The target was a DUF29 family protein from Nostoc: MLNLGLDKLLWLMTQELWDLRRSILDGRYDDALVIVDELELMSRKSYIRNIRSFLIRLIIHLIKNQVEQKLTNSWVASIKGSILEIQDLNLQDNKTSHYVKQGEWEDLLDAAYDAAIDPASAEIFDGLYTPKRLQAMVEKTLIMSVGKDFLNLTYTNSQKSLPGAVDEMLSELPGGQEWQEGK

The binder began as this nanobody, numbered sequentially rather than by an antibody scheme: QVQLQQSGGGLVQAGGSLRLSCAASGRTDSSFSMGWFRQAPGKEREFVGGINGGDGSTTYADSVRGRFTISRDDAKATVYLQMNSLKPEDTAVYYCATNEGKFRAFFWGRKLIWGQGTQVTVSS

A model of the two together, with the target as the first chain:
Amino acid sequence: MLNLGLDKLLWLMTQELWDLRRSILDGRYDDALVIVDELELMSRKSYIRNIRSFLIRLIIHLIKNQVEQKLTNSWVASIKGSILEIQDLNLQDNKTSHYVKQGEWEDLLDAAYDAAIDPASAEIFDGLYTPKRLQAMVEKTLIMSVGKDFLNLTYTNSQKSLPGAVDEMLSELPGGQEWQEGK
Amino acid sequence: QVQLQQSGGGLVQAGGSLRLSCAASGRTDSSFSMGWFRQAPGKEREFVGGINGGDGSTTYADSVRGRFTISRDDAKATVYLQMNSLKPEDTAVYYCATNEGKFRAFFWGRKLIWGQGTQVTVSS
Repeated sequence: MLNLGLDKLLWLMTQELWDLRRSILDGRYDDALVIVDELELMSRKSYIRNIRSFLIRLIIHLIKNQVEQKLTNSWVASIKGSILEIQDLNLQDNKTSHYVKQGEWEDLLDAAYDAAIDPASAEIFDGLYTPKRLQAMVEKTLIMSVGKDFLNLTYTNSQKSLPGAVDEMLSELPGGQEWQEGK
Repeated sequence: QVQLQQSGGGLVQAGGSLRLSCAASGRTDSSFSMGWFRQAPGKEREFVGGINGGDGSTTYADSVRGRFTISRDDAKATVYLQMNSLKPEDTAVYYCATNEGKFRAFFWGRKLIWGQGTQVTVSS
């Protein structure tokens, strides 16, 4: 049976590729360039959407860490995995360009924080706090600042060195030293 | 253990400027994070801004963004808070703090080393 969301996206890209091929074969090069621009925009939106999903997951766990004052193996896996996936998605195929530049994170972080409140509220202490109560407990400016610090590591570290840099930063979170030593 | 010595502060008219200093001693490398906090009478202590020990990036609370600037002199192990366009609501005791970590944003969960506090009073 059909996955309508994925099938719709694939159909749209297939249509654009058919139109591009036809434009070239017909010698309509201005039309072809418009289609290339449209495909580039669609690709960028897809990468940004995926990056946003991992960013929300990162922020959820930073909120949980702030409120619960602990760091579990599961939370470490979520934080590290999200950062590694963001680096991979954010680096374009030329391996030198980024979909989101280092100075462009503030709006994405703000939106991710807003999106993270409800899920975090449901998870912290098995849903003890409503979203409104959780918002009053959490230091938004500091959460976004920590998120930005993690993201900045993706620009200064290779895929090989990034996990170690993330571990160093995790060791400074509440429960991070115990996590590092208890393993 | 690091010790923090604050200086600056005082009385200034609204619209004026002040610069606060926070000098670290008792050694550490020059890369640790520093935060500025303030507490007005009868209110809880609030975050004002901070500087990351790693890359030197700064973060500011919304209430001071665009008016306050944090800078660091690594040679003197001193962090500064430049306060411009001061308002009466900026009146508070200002504290610098550090966790001796590289990342300023981890202040929420670590024991902090606090400076002694500096009074800033902004008259209307």

The site on the target was mostly helical. It offered a hydrophobic surface around L142, I143, V146, M169 and P174, along with acidic D149, E168 and E172 and basic K148. The nanobody met it mainly through CDR2 and CDR3. Every structure and binding outcome here was computed, not measured. Each variant was made from the best design so far, which we'll call the baseline.

## Variant 1: F103W

We began in CDR3, where tryptophan replaced a phenylalanine that lay against target M169 and E172. In the F103W variant, the binder's predicted hold was weaker. No reliable pose emerged, but the larger ring may have fitted poorly.

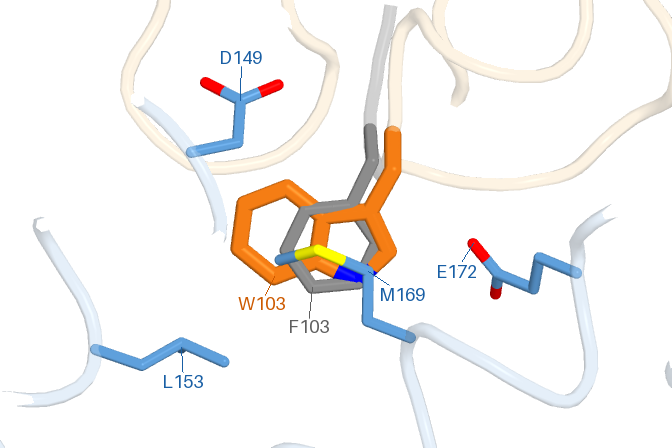
Binder F103W, with the old side chain gray, the new one orange, and target D149, L153, M169 and E172 blue. Dashes in these pictures mark polar contacts in a single prediction; only those that persist from model to model count as bonds in the text.

## Variant 2: G109L

G109L added a side chain where CDR3 only grazed target Q69 and P174. This was likely a far poorer binder than the baseline. Its placement was uncertain; perhaps the loop needed glycine's flexibility or small size.

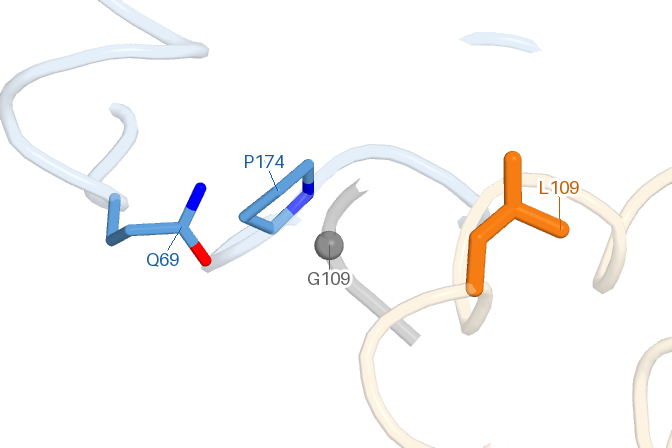
G109L laid onto the earlier pose, near target Q69 and P174.

## Variant 3: F103E, R104E, R110V

Three CDR3 substitutions came together. F103E removed the ring on target M169, R104E reversed a charge paired with target D149, and R110V replaced an arginine brushing target E172. With these, the binder likely ranked far below the baseline. No dependable pose resulted. Two new acids facing an acidic surface suggested repulsion, though neither was tested alone.

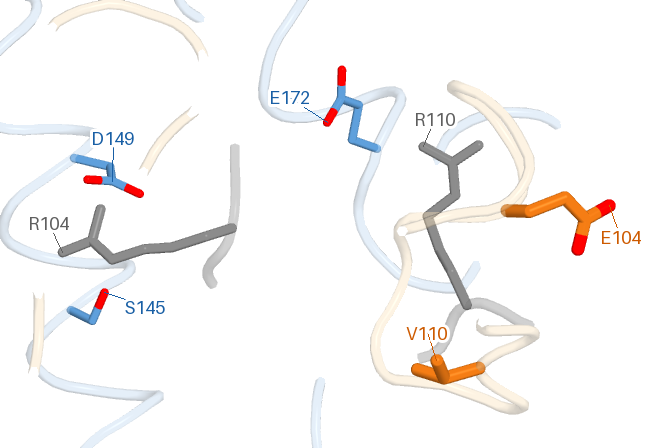
R110V and R104E on the earlier pose, with target S145, D149 and E172.

## Variant 4: K102F, F103L, F106L

Still in CDR3, K102F removed a salt bridge to target E168, F103L replaced the ring on target M169, and F106L changed a residue skimming target E172. Our model estimated that the trio greatly diminished binding. It gave no trustworthy new contacts, and either the lost charge or the lost rings could have contributed.

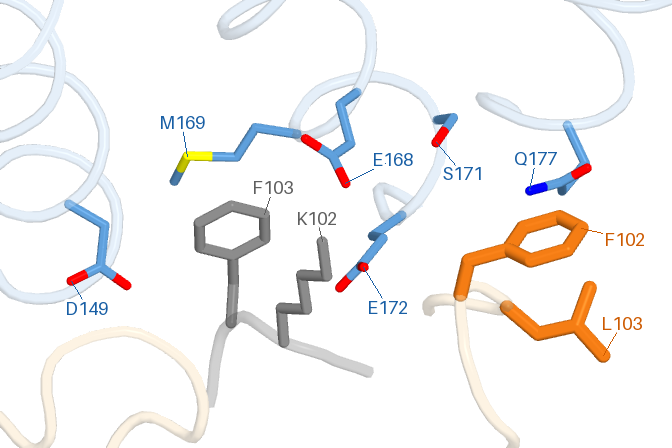
K102F and F103L on the earlier pose, with target E168, M169 and E172.

## Variant 5: W108L

W108L shrank a CDR3 residue that hydrogen-bonded to target N65 and nestled among Q66, L142, I143, V146 and P174. The binder's predicted hold was much weaker. The pose was unresolved, but in this sequence context leucine may have covered the patch too poorly.

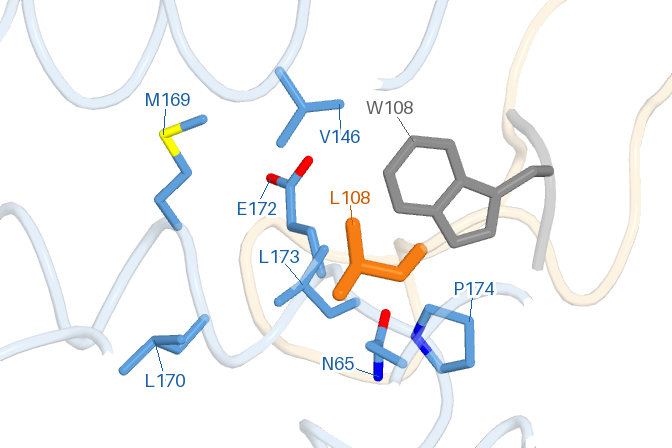
W108L on the earlier pose, with target N65, V146 and P174.

## Variant 6: D55A

Over in CDR2, D55A removed a hydrogen bond to target N152. The result was likely a much poorer binder than the baseline. Without a firm pose, we could only guess whether the aspartate mattered for that bond or for the loop's shape.

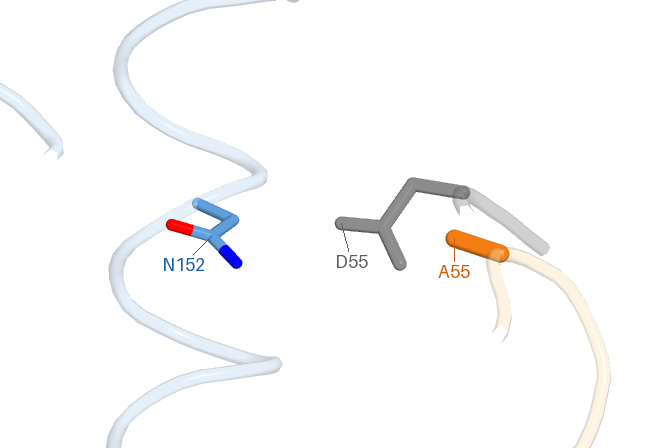
D55A shown with target N152.

## Variant 7: G101E

G101E replaced a CDR3 glycine in faint contact with target E172. With it, the binder likely ranked far below the baseline. The model could not place it securely; crowding and repulsion from E172 were both plausible.

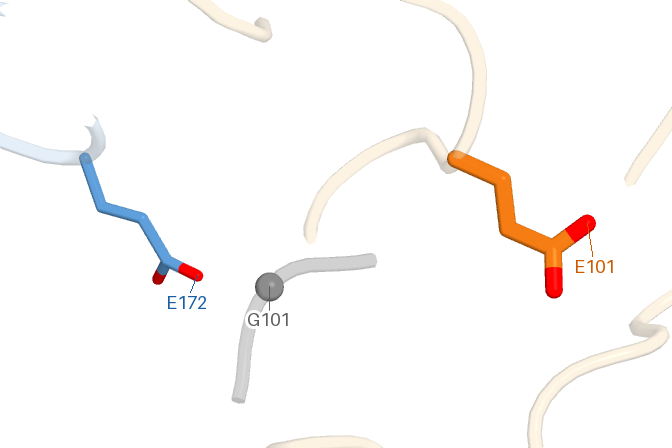
G101E on the earlier pose, beside target E172.

## Variant 8: S57D, F106A, W108L

S57D in CDR2 and F106A in CDR3 changed residues that scarcely reached target D149 and E172, respectively, while W108L again replaced the tryptophan on the hydrophobic patch. Our model estimated that together they boosted binding, and all three entered the baseline.

Binder D57 formed a salt bridge with target K148, despite sitting near D149. Binder A106 made a backbone-to-backbone hydrogen bond with target E172, and L108 kept the hydrophobic contacts while making a backbone hydrogen bond to target Q69. Binder F47 and A61 gained contacts with target E139 and T141, though binder D62 approached the like-charged target E106. Since W108L alone had fared badly, one or both companions presumably compensated.

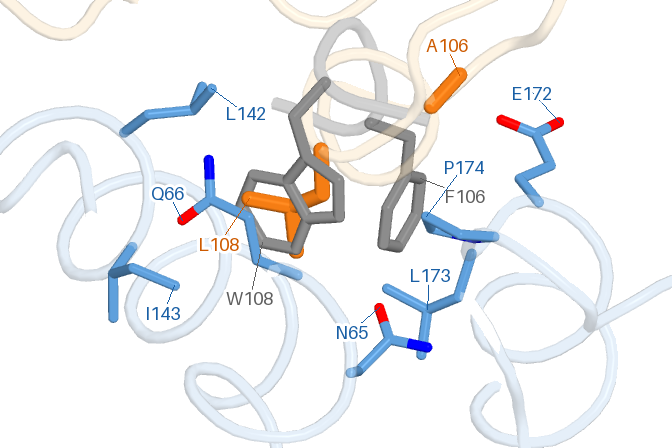
W108L and F106A, with target N65, Q66, L142, I143, E172 and P174.

## Variant 9: R110N

R110N replaced a CDR3 arginine that by now rested against target Q69. The binder's predicted hold was stronger, so the substitution was kept. N110 made a backbone hydrogen bond to Q69, which may have outweighed the loss of binder A61's contact with target T141.

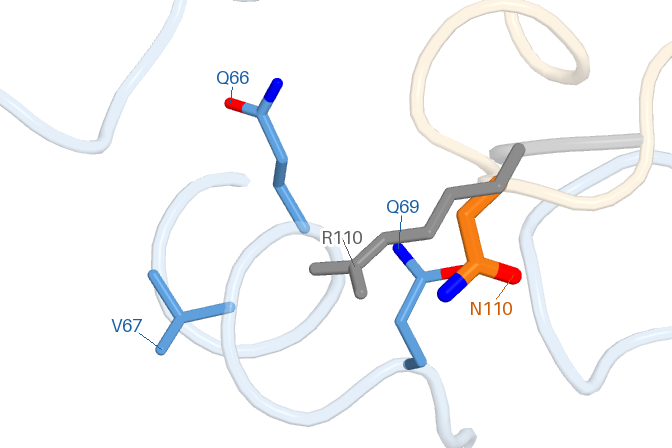
R110N with target Q66, V67 and Q69.

## Variant 10: F107L

F107L took away a CDR3 ring that leaned on target L142. This was likely a far poorer binder than the baseline. No clear pose emerged, but the ring's size or shape seemed to supply something that leucine could not.

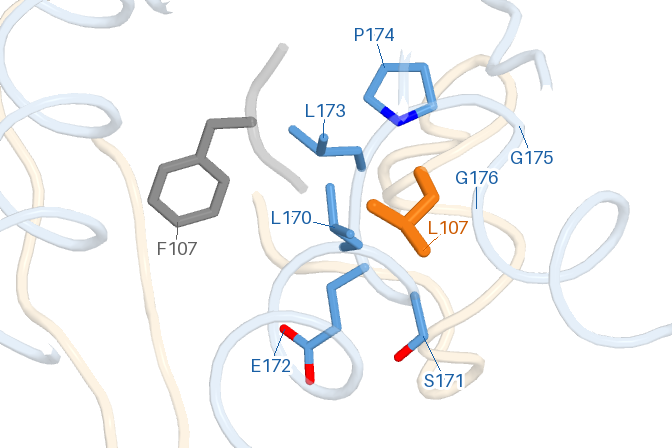
F107L on the earlier pose, with target residues L170 through G176.

## Variant 11: L108W

L108W restored tryptophan where leucine sat among target Q66, L142, I143, V146 and P174. With it, the binder likely ranked alongside the baseline, which kept leucine.

Tryptophan regained its hydrogen bond to target N65 and also reached L173. Binder N52 and K111 picked up target D149 and E178, while the backbone hydrogen bonds of binder F47 and A106 disappeared. Gains and losses may have cancelled.

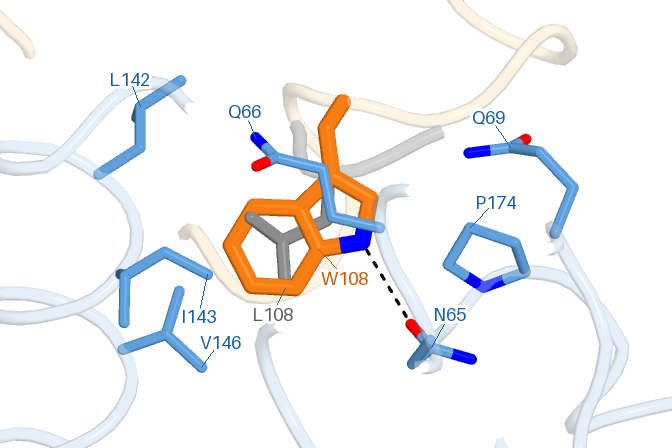
L108W among target N65, Q66, Q69, L142, I143, V146 and P174.

## Variant 12: F103Y

F103Y added a hydroxyl to the CDR3 ring lying across target E168, M169 and E172. Our model estimated that it greatly boosted binding, and this became the baseline.

Tyrosine preserved the packing and the backbone hydrogen bond to E172, and added a hydrogen bond to E168. Binder N52 and T59 also regained hydrogen bonds to target D149 and S145, while F47's contacts shifted and A105 left target E172. Tyrosine probably suited this spot because it could donate a hydrogen bond to a nearby acid without tryptophan's bulk.

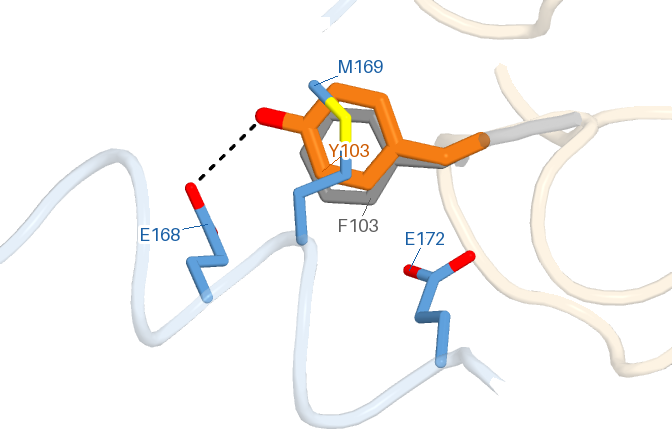
F103Y with target E168, M169 and E172.

## Variant 13: N52D, K102S, Y103E

N52D put an acid where CDR2 hydrogen-bonded to target D149. In CDR3, K102S removed the salt bridge to target E168, and Y103E replaced the ring beside it. The binder's predicted hold was much weaker. The new contacts were uncertain, but lost packing and added repulsion could have acted together.

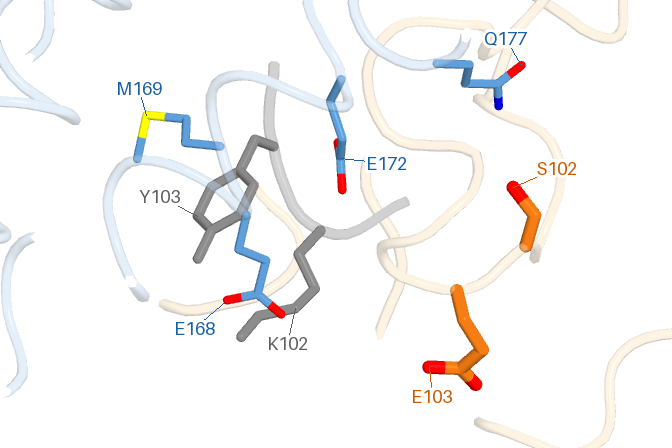
Y103E and K102S on the earlier pose, with target E168, M169 and E172.

## Variant 14: D57W, Y103D, R104H

D57W and R104H replaced the salt-bridge partners of target K148 and D149, and Y103D removed the ring on target M169. This was likely a far poorer binder than the baseline. It had no convincing pose, and with three interactions disturbed, we could not single out a cause.

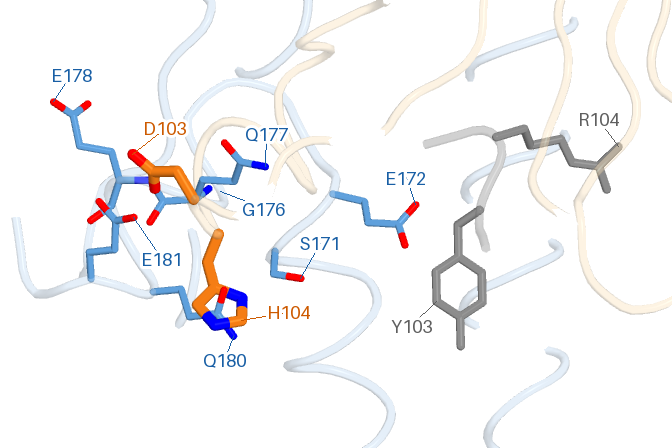
R104H and Y103D on the earlier pose, with target S171, E172, Q177 and E178.

## Variant 15: R104S

R104S shortened the CDR3 arginine that paired with target D149, touched S145 and lay near the like-charged K148. With it, the binder likely ranked below the baseline.

Serine hydrogen-bonded to target S145 and D149 and touched V146, but the salt bridge was gone, as was binder Y103's hydrogen bond to target E168. Neutral contacts apparently made up only part of the loss.

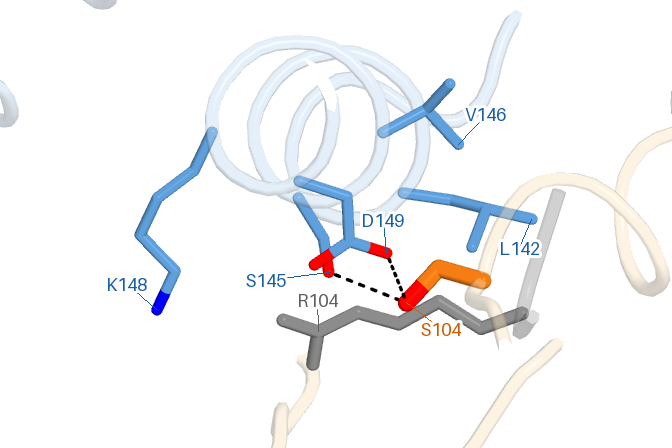
R104S with target S145, V146, K148 and D149.

## Variant 16: K102E

K102E reversed the charge of the CDR3 lysine that paired with target E168 and made a backbone hydrogen bond to E172. Our model estimated that it sharply diminished binding. No settled pose resulted, plausibly because an attraction had become a repulsion.

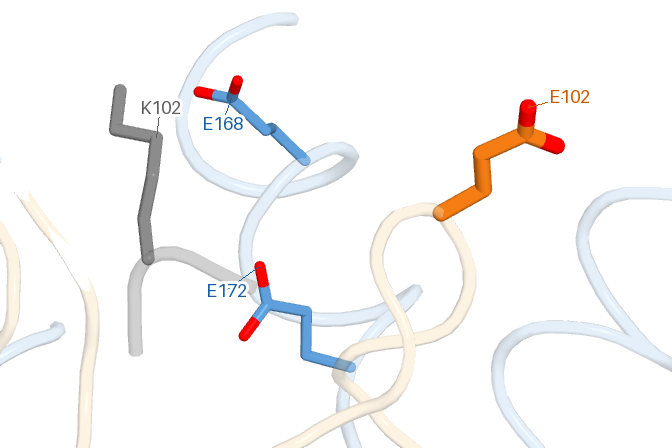
K102E on the earlier pose, with target E168 and E172.

## The design and the site

The best design overall was variant 12, carrying S57D, F103Y, F106A, W108L and R110N. It had a confidently modelled interface and was predicted to bind far better than the starting nanobody.

Its sequence was: QVQLQQSGGGLVQAGGSLRLSCAASGRTDSSFSMGWFRQAPGKEREFVGGINGGDGDTTYADSVRGRFTISRDDAKATVYLQMNSLKPEDTAVYYCATNEGKYRAAFLGNKLIWGQGTQVTVSS

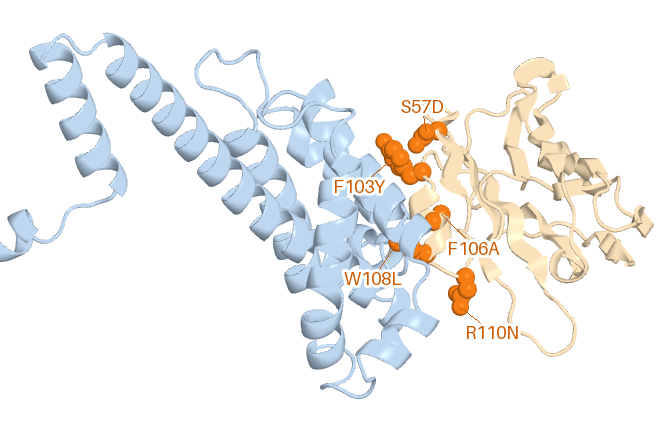
The whole final complex, with the target pale blue, the binder pale orange and the substituted side chains as orange spheres.

So what did this target want? The predictions favored a CDR3 with positive K102 and R104 facing target E168 and D149. Between them, tyrosine at 103 did best, covering target M169 while hydrogen-bonding to E168. The hydrophobic patch favored binder F107 and a large nonpolar residue at 108, where leucine matched tryptophan only after other substitutions. Asparagine was preferred to arginine at 110.

In CDR2, the favored design had polar N52 and T59 against target D149 and S145, and acidic D57 against K148, although S57D was never tested alone. Binder D55 looked worth keeping, but its bond to target N152 was absent from the final model, leaving its role unexplained.

The predictions argued against acids at binder positions 101 through 104, tryptophan at 103, and leucine in place of F107 or G109.